Let's begin with a nanobody and the way it sits on its target, an NlpC/P60 domain-containing protein from Bacteroidota.

Here is the starting nanobody: QVQLVESGGGSVQAGGSLRLSCAASGTTSKIVFVGWFRQAPGKEREGVAALQTKNRDTYYADSVKGRFTVSLDNAKNTVYLQMNSLKPEDTALYYCAALLAPTPAPLSRYLYDYWGQGTQVTVSA

And here is the target: MLESGITKISLLPVRSEPRQQAELVTQLLFGEMYTIHEKQGEWLRIVTHSDQYSGFINVSQHSPLDARTARDLENSDKSVVLDLVHSITENDRKFPVSIGSILYHFDGVTARIGKDKYHFSGKTIPSGQGFGQPDMIIKLAMKLLHAPYLWGGRGPFGIDCSGFVQLVYRCAGVELPRDAWQQAATGKTLHFIHEARAGDLAFFSNEEGRIIHVGMLMGDGTIIHASGMVRIDTIDHYGIFRKDIRKYSHQLRIIKRIL

Modelled complex:
């Protein structure tokens, strides 16, 4: 049986190689679990539970999770943090958590991971709740407006295009895969942009036809997406038009409806 | 469990072509990427090419772009590496490998779960 871990720090970097200089491939948020596949010195090769992503974490940031506790957490009610950033406290240790973090056994005041208790006074929503209301998903996306782009990022201080969509949808009650190409295989395909409504996802390709970008349609001829920063731009059947530079920046490939 | 068997290696003069095959068996439906790696004497194993098995997206190291092509035959559970315009520096032991998880870095040798035994490619000047 493989060993498990859980993220008990604000944000856990996951890298492509067992080195600090290696490419960031994703980040785990507080409460996200992973399975350990291999140990190489100071590094652990893991697979994440929520989106099945593979990469390396440093042992100094690893929090072991025994099998009984892992099963308990997997079967428990979960709450999703809605604040961009909010403090959480374990005994005397106070630290930040960010939007999309997961709290287990949360009663409105206290969450638990095994015997460890966490006091949290911020805003949450029960996991899986929240669904099908376009105004809600727009409000969630707008919380992240202007967040800087970071390849591999999943937080308000650095986020990539598919990470942005993933976090917004988690808060809206839907777990999406990590990468844009995986997200593009989800949901119902729309054939024309005029059929789209707020919350629908638009995917963009490079010249080779590979999906390289994703954003969320706002229902008013605009798209919110992480490109340089989380920003709102005009979209039409050709793609995203950047008014500030008077150019199309992304070529539209496919539109998907999840909700 | 996944098993991988490479074939198609051999000797060829510079400018020539070879086609390597990687036959996969076992729980092949779980494979997300098949990657080709190579290791020349005295060097570290390096990523050459990779293919995402469901959507057929391909990835290439800069040193082989335009010369190598990776493809998949679903009916045979076989991935091919077509190597054209071969150079002496392409001489290496070539491995195929399978990765059962998504990644934006499919050329990272560190991420792969299963490996073949390798097939030798020798390119003479």
């Amino acid at each position: 049986m493989l060993e498990s871990g859980i993220t008990k720090i604000s944000l856990l970097p996951v890298r492509s190689e067992p080195r600090q200089q290696a490419e960031l491939v994703t980040q785990l948020l507080f409460g996200e679990m992973y399975t350990i596949h291999e140990k190489q010195g100071e590094w652990l090769r893991i697979v994440t539970h929520s989106d099945q992503y593979s990469g390396f974490i440093n042992v100094s940031q690893h929090s072991p999770l025994d099998a009984r506790t892992a099963r308990d957490l997997e079967n428990s009610d979960k709450s999703v943090v809605l604040d961009l950033v909010h403090s959480i406290t374990e005994n005397d240790r106070k630290f930040p958590v960010s939007i999309g973090s997961i709290l287990y056994h949360f009663d409105g005041v206290t969450a638990r991971i095994g015997k460890d208790k966490y006091h949290f006074s911020g805003k949450t929503i029960p996991s899986g709740q929240g669904f099908g209301q376009p105004d809600m998903i727009i409000k969630l996306a707008m919380k992240l407006l202007h967040a800087p782009y970071l390849w591999g990022g999943r937080g308000p201080f650095g986020i990539d295009c598919s990470g942005f969509v993933q976090l917004v949808y988690r808060c809206a009650g839907v777990e999406l895969p990590r990468d844009a190409w995986q997200q593009a295989a989800t949901g119902k395909t729309l054939h024309f942009i005029h059929e789209a409504r707020a919350g629908d996802l638009a995917f963009f390709s490079n010249e080779e036809g590979r999906i390289i970008h994703v954003g969320m349609l706002m229902g008013d001829g605009t798209i919110i997406h992480a490109s340089g920063m989380v920003r709102i731009d005009t979209i039409d059947h050709y793609g995203i038009f950047r008014k500030d530079i008077r150019k199309y920046s992304h070529q539209l490939r496919i539109i998907k409806r999840i909700l | 469990q996944v098993q991988l068997v490479e074939s198609g290696g051999g000797s060829v003069q510079a400018g020539g072509s070879l086609r390597l095959s990687c036959a996969a068996s076992g729980t092949t439906s779980k494979i997300v990427f098949v990657g080709w790696f190579r290791q020349a004497p005295g060097k570290e194993r390096e990523g050459v090419a990779a293919l995402q098995t469901k959507n057929r997206d391909t990835y290439y190291a800069d040193s082989v772009k335009g010369r190598f092509t990776v493809s998949l035959d679903n009916a045979k559970n076989t991935v091919y590496l077509q190597m054209n315009s071969l150079k002496p520096e392409d001489t290496a032991l070539y491995y195929c490998a399978a990765l059962l998880a998504p990644t934006p870095a499919p050329l990272s040798r560190y991420l792969y779960d299963y490996w073949g035994q390798g097939t030798q490619v020798t390119v003479s000047a």

Every structure and binding outcome you'll meet is a computer prediction, and none has been measured. Residues are numbered sequentially along each chain, without an antibody numbering scheme.

Most of the contact comes from the binder's CDR3 loop. Its Ala101, Pro102 and Pro104 lie around target Tyr53 and Ser54, while its Tyr110 and Leu111 rest on target Phe56. Binder Ser108 hydrogen-bonds to the target backbone, and binder Asp113 forms a salt bridge with target Arg45. From the other loops, Val32 and Gln52 meet target Trp181, and CDR2 residues 57 to 59 gather at target Arg210. We'll compare each mutant with the best design so far, which I'll call the parent sequence.

## Mutant 1: Pro102→Met

Pro102→Met, in CDR3, likely disfavors complex formation. The proline nestles against target Gln52, Tyr53 and Gln182, and with methionine there, the nanobody can't be placed reliably on the target. My inference is that a long side chain needs more room than this spot offers. We keep the proline.

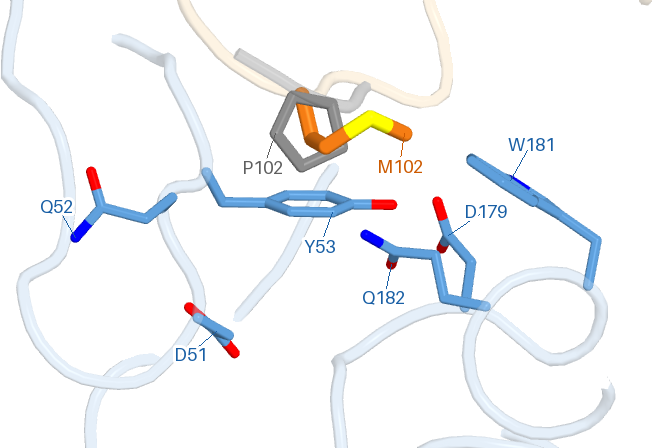
Pro102→Met near target Gln52, Tyr53 and Gln182, with the old side chain in gray, the new one in orange and target residues in blue. Only one of the repeated predictions is pictured each time, with dashes for its possible hydrogen bonds; the text goes by what most predictions agree on, which may be fewer bonds.

## Mutant 2: Asp57→Ser

The bottom line on Asp57→Ser is poorer predicted binding. This CDR2 aspartate lies against target Arg210, whereas the mutant has no dependable binding arrangement. Serine is shorter and uncharged, so it may be a poorer neighbor for a positive arginine, even though the original contact isn't a salt bridge. The aspartate stays.

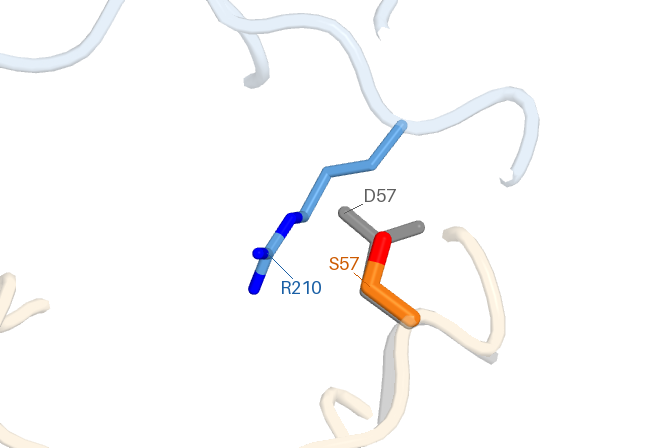
Asp57→Ser beside target Arg210.

## Mutant 3: Leu111→Phe

Leu111→Phe is predicted to underperform the parent sequence. The leucine, in CDR3, covers Gly55 and Phe56 on a target strand. You might expect an aromatic ring to suit that surface, but the mutant's position on the target becomes uncertain. Perhaps the larger, rigid ring can't fit where the branched leucine does. We drop the change.

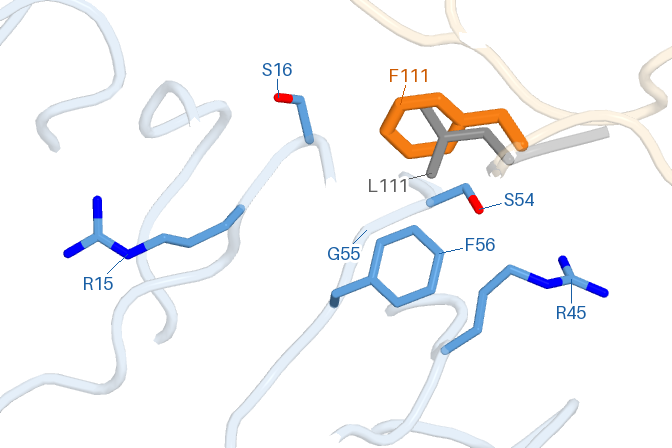
Leu111→Phe with target Ser54, Gly55 and Phe56.

## Mutant 4: Ala101→Arg

Ala101→Arg likely works against complex formation. In the parent sequence, this small CDR3 residue sits on target Ser54. With arginine, no convincing complex emerges, so we have no new contacts to inspect. Crowding is a plausible cause, though we can't separate the added bulk from the added charge. Alanine remains.

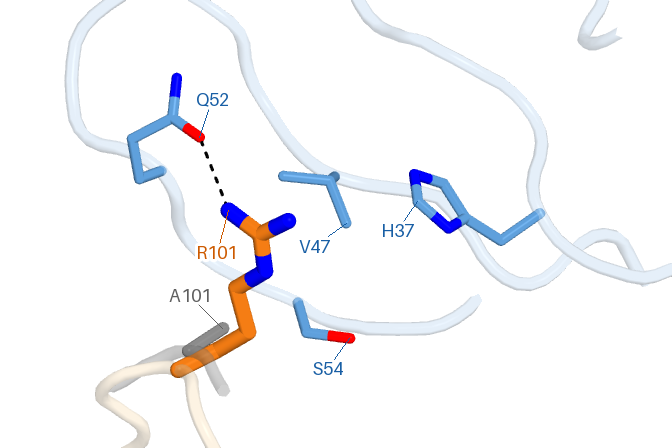
Ala101→Arg among target His37, Val47, Gln52 and Ser54.

## Mutant 5: Ser108→Asp

For Ser108→Asp, the verdict is weaker computed binding. The CDR3 serine hydrogen-bonds to the backbone of target Ser16, and how the aspartate mutant would dock is unresolved. A hydroxyl can donate a hydrogen bond and a carboxylate cannot, which may account for the loss. We stay with the starting design.

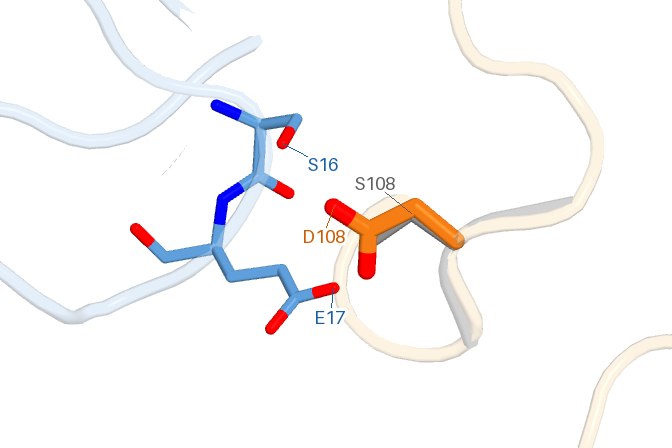
Ser108→Asp, laid onto the earlier design's pose, beside target Ser16 and Glu17.

## Mutant 6: Pro104→Ser

Pro104→Ser is predicted to outperform the parent sequence by a wide margin. The CDR3 proline leans on target Val25, Tyr53 and Trp151. Serine gives up Val25 and keeps Trp151, while gaining a hydrogen bond to target Glu23 and, through its own backbone, a hydrogen bond to Tyr53.

Think about what proline lacks: it has neither a polar side chain nor a backbone NH. Serine supplies both, and it seems to satisfy polar partners that the ring leaves unused. This mutant becomes the parent sequence.

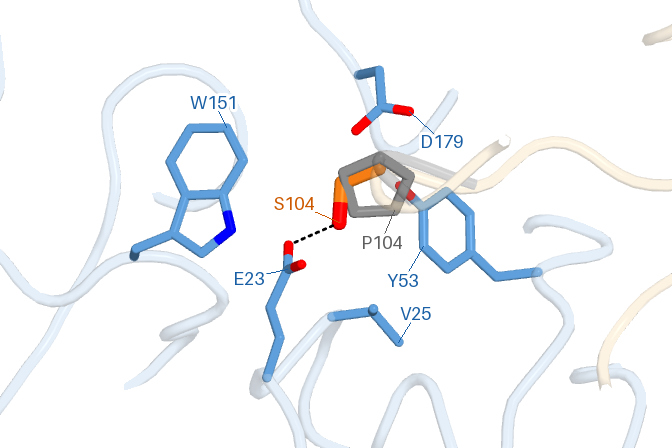
Pro104→Ser with target Glu23, Val25, Tyr53 and Trp151.

## Mutant 7: Asn55→Gln

Asn55→Gln likely makes complex formation less favorable. The asparagine, in CDR2, only grazes target Trp181. Glutamine reaches farther, lying against that tryptophan and hydrogen-bonding to its backbone. That sounds like a gain, so the contacts don't explain the result, and it's a reason to be wary of judging a change by its local contacts alone. We keep asparagine.

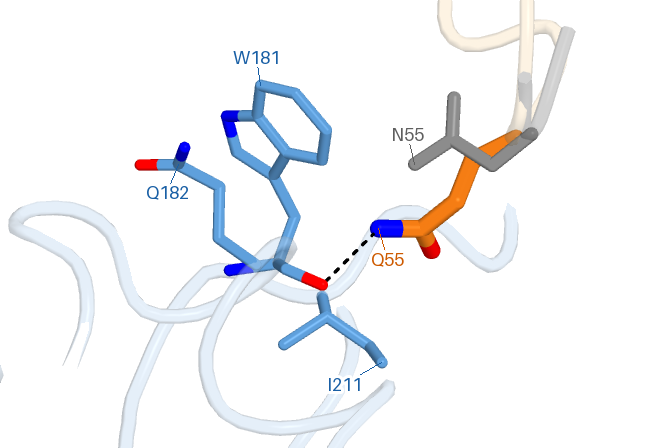
Asn55→Gln near target Trp181, Gln182 and Ile211.

## Mutant 8: Tyr110→His

The bottom line on Tyr110→His is that predicted binding is about the same. The CDR3 tyrosine rests against target Glu17, Pro18 and Phe56, and histidine touches the same residues. Both offer a flat aromatic ring, which suggests that this patch can do without tyrosine's hydroxyl. With no clear gain, the parent sequence keeps tyrosine.

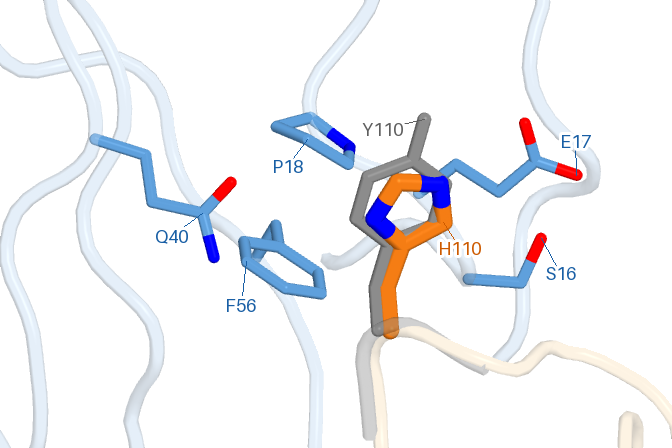
Tyr110→His with target Glu17, Pro18 and Phe56.

## Mutant 9: Tyr59→Pro

Tyr59→Pro falls short of the parent sequence in modelled binding. The CDR2 tyrosine lies along target Arg210, while proline makes no lasting contact with the target. Nearby, binder Asn55 settles onto target Trp181, and the backbone of binder Arg56 hydrogen-bonds to Arg210. Those gains apparently don't replace a broad ring against the arginine, and proline may also strain the backbone. We leave this change behind.

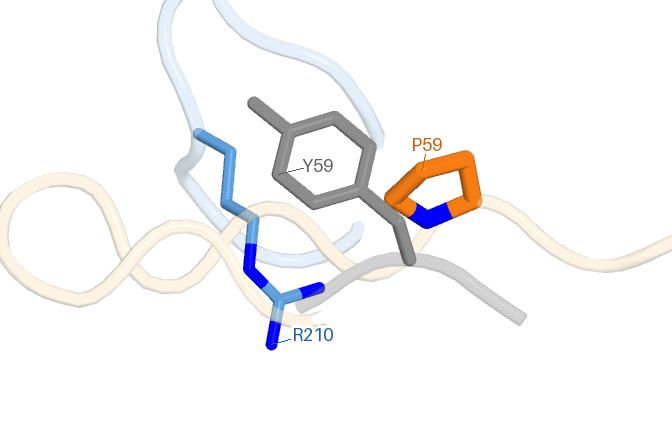
Tyr59→Pro beside target Arg210.

## Mutant 10: Phe33→Tyr

Phe33→Tyr likely leaves complex formation essentially unaffected. In the parent sequence, this CDR1 phenylalanine presses against target Trp181. Tyrosine only brushes it, but a backbone hydrogen bond appears between binder Pro102 and target Ser54. The loss and the gain may offset each other, or both may be minor. Phenylalanine stays.

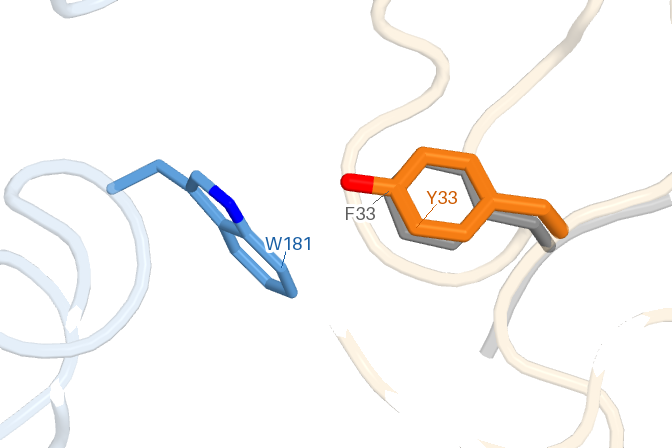
Phe33→Tyr beside target Trp181.

## Mutant 11: Asp57→Gly

Asp57→Gly comes down to poorer predicted binding. Where aspartate rests on target Arg210, glycine hardly reaches it. Elsewhere, binder Pro102 gains a backbone hydrogen bond with target Ser54, and binder Ala105 meets target Ser16, without making up the difference. Both serine and glycine have now fared worse here, so I infer that aspartate's size, its charge or both matter. We retain it.

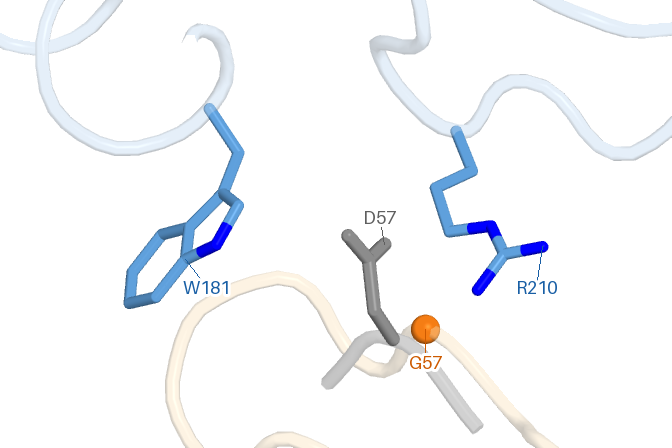
Asp57→Gly with target Trp181 and Arg210.

## Mutant 12: Gln52→Trp

Gln52→Trp is expected to underperform the parent sequence by a long way. This is the binder's own Gln52, in CDR2, which sits against target Trp181. Pairing tryptophans may sound attractive, yet the mutant finds no well-defined position on the target. The bulky indole probably doesn't fit the space that glutamine occupies. We discard the change.

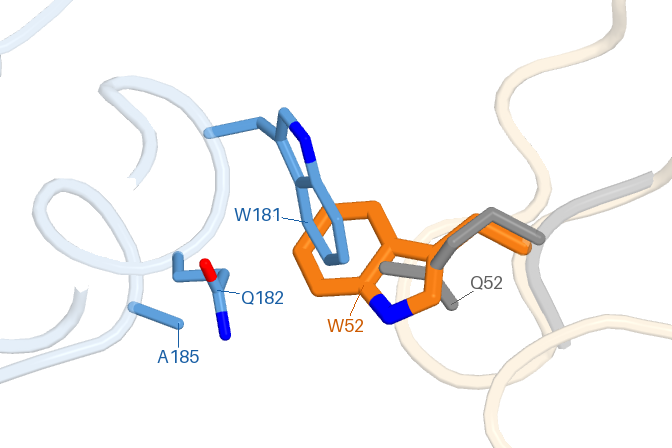
Binder Gln52→Trp near target Trp181, Gln182 and Ala185.

## Mutant 13: Tyr110→Thr

Tyr110→Thr likely disfavors complex formation, and strongly. Threonine still touches target Pro18 and Phe56, but loses tyrosine's contact with Glu17. It adds a hydrogen bond to the backbone of target Ser16, and binder Pro102 again makes a backbone hydrogen bond with target Ser54.

Now recall histidine, which keeps a ring at this position and holds its own. Together, these mutants suggest that the patch needs a broad, flat face, and that a short branched side chain is a poor substitute even with added hydrogen bonds. Tyrosine stays.

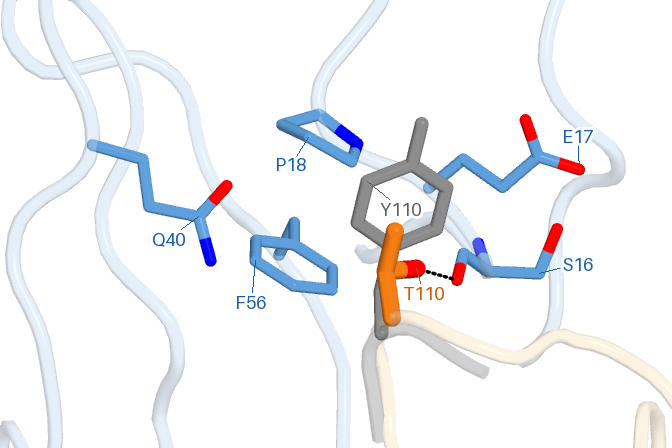
Tyr110→Thr with target Ser16, Glu17, Pro18 and Phe56.

## Mutant 14: Pro102→Ala

The bottom line on Pro102→Ala is improved predicted binding. Proline touches target Gln52, Tyr53 and Gln182. Alanine lets go of Gln182, stays against Tyr53, and forms backbone-to-backbone hydrogen bonds with target Gln52 and Ser54. Farther along CDR3, the backbone of Leu111 picks up a hydrogen bond to target Arg45.

We've seen the Ser54 bond with proline in place, so the bond to Gln52 is the more telling. Removing the ring frees a backbone NH, which probably lets the loop pair with the target strand. Methionine has that NH too, yet fares worse in the starting design, so small size seems to matter as well. Ala102 joins Ser104 in the parent sequence.

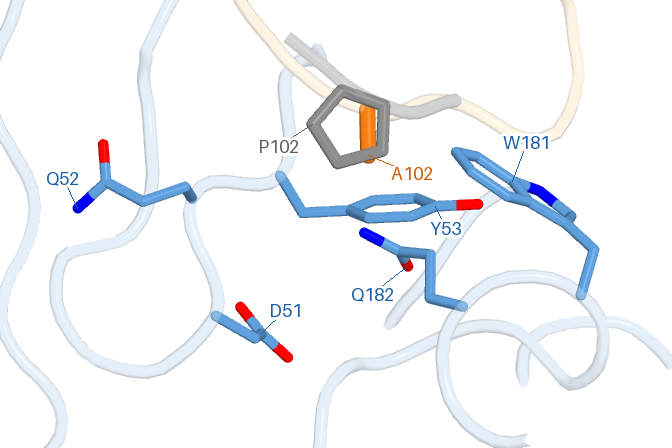
Pro102→Ala near target Gln52, Tyr53 and Gln182.

## Mutant 15: Asp113→Pro

Asp113→Pro is predicted to outperform the parent sequence. The CDR3 aspartate forms a salt bridge with target Arg45, which proline scarcely touches. The hydrogen bond from binder Leu111 to that arginine also disappears, while binder Ser108 now rests against target Ser16. These contacts don't readily explain the gain. Proline may steady the loop in a useful shape, but that is conjecture. We carry the change forward.

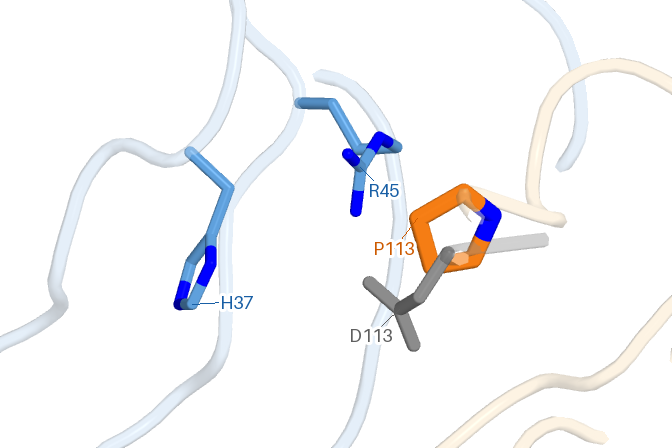
Asp113→Pro beside target His37 and Arg45.

## The resulting design and what the target wants

The best design overall combines Pro104→Ser, Pro102→Ala and Asp113→Pro. It is predicted to bind far better than the start, and its interface is modelled with confidence.

Here is its sequence: QVQLVESGGGSVQAGGSLRLSCAASGTTSKIVFVGWFRQAPGKEREGVAALQTKNRDTYYADSVKGRFTVSLDNAKNTVYLQMNSLKPEDTALYYCAALLAATSAPLSRYLYPYWGQGTQVTVSA

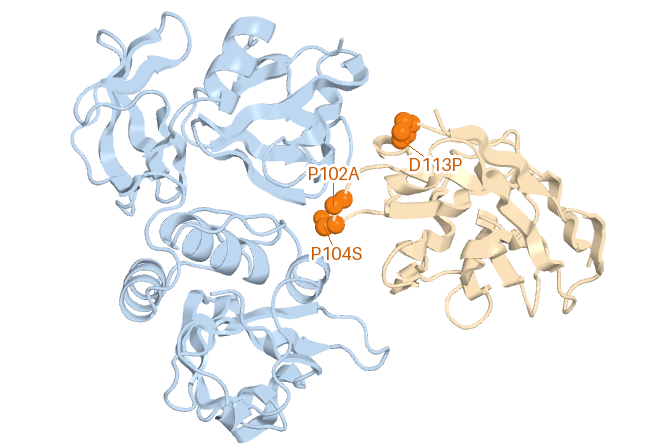
The whole final complex, with the target in pale blue, the binder in pale orange and the side chains that differ from the start as orange spheres.

So what should you take away? The predictions favor a CDR3 that lies close along the target strand from Gln52 to Phe56. That means small residues at binder positions 101 and 102, with alanine at 102 free to pair its backbone. At 104, the site of the largest gain, they favor serine, which hydrogen-bonds to target Glu23 and Tyr53. Farther along, they favor serine at 108, an aromatic ring at 110 and leucine at 111. At 113 they prefer proline, so the salt bridge to target Arg45 appears dispensable.

In the other loops, the predictions favor keeping binder Asp57 and Tyr59 against target Arg210, with the backbone hydrogen bond from Thr58 between them. Target Trp181 is met by binder Val32, Gln52 and Phe33, where tyrosine does about as well.

They argue against bulkier side chains at binder positions 52, 101, 102 and 111, against lengthening 55 or putting a negative charge at 108, and against trimming 57 or removing the aromatic rings at 59 and 110.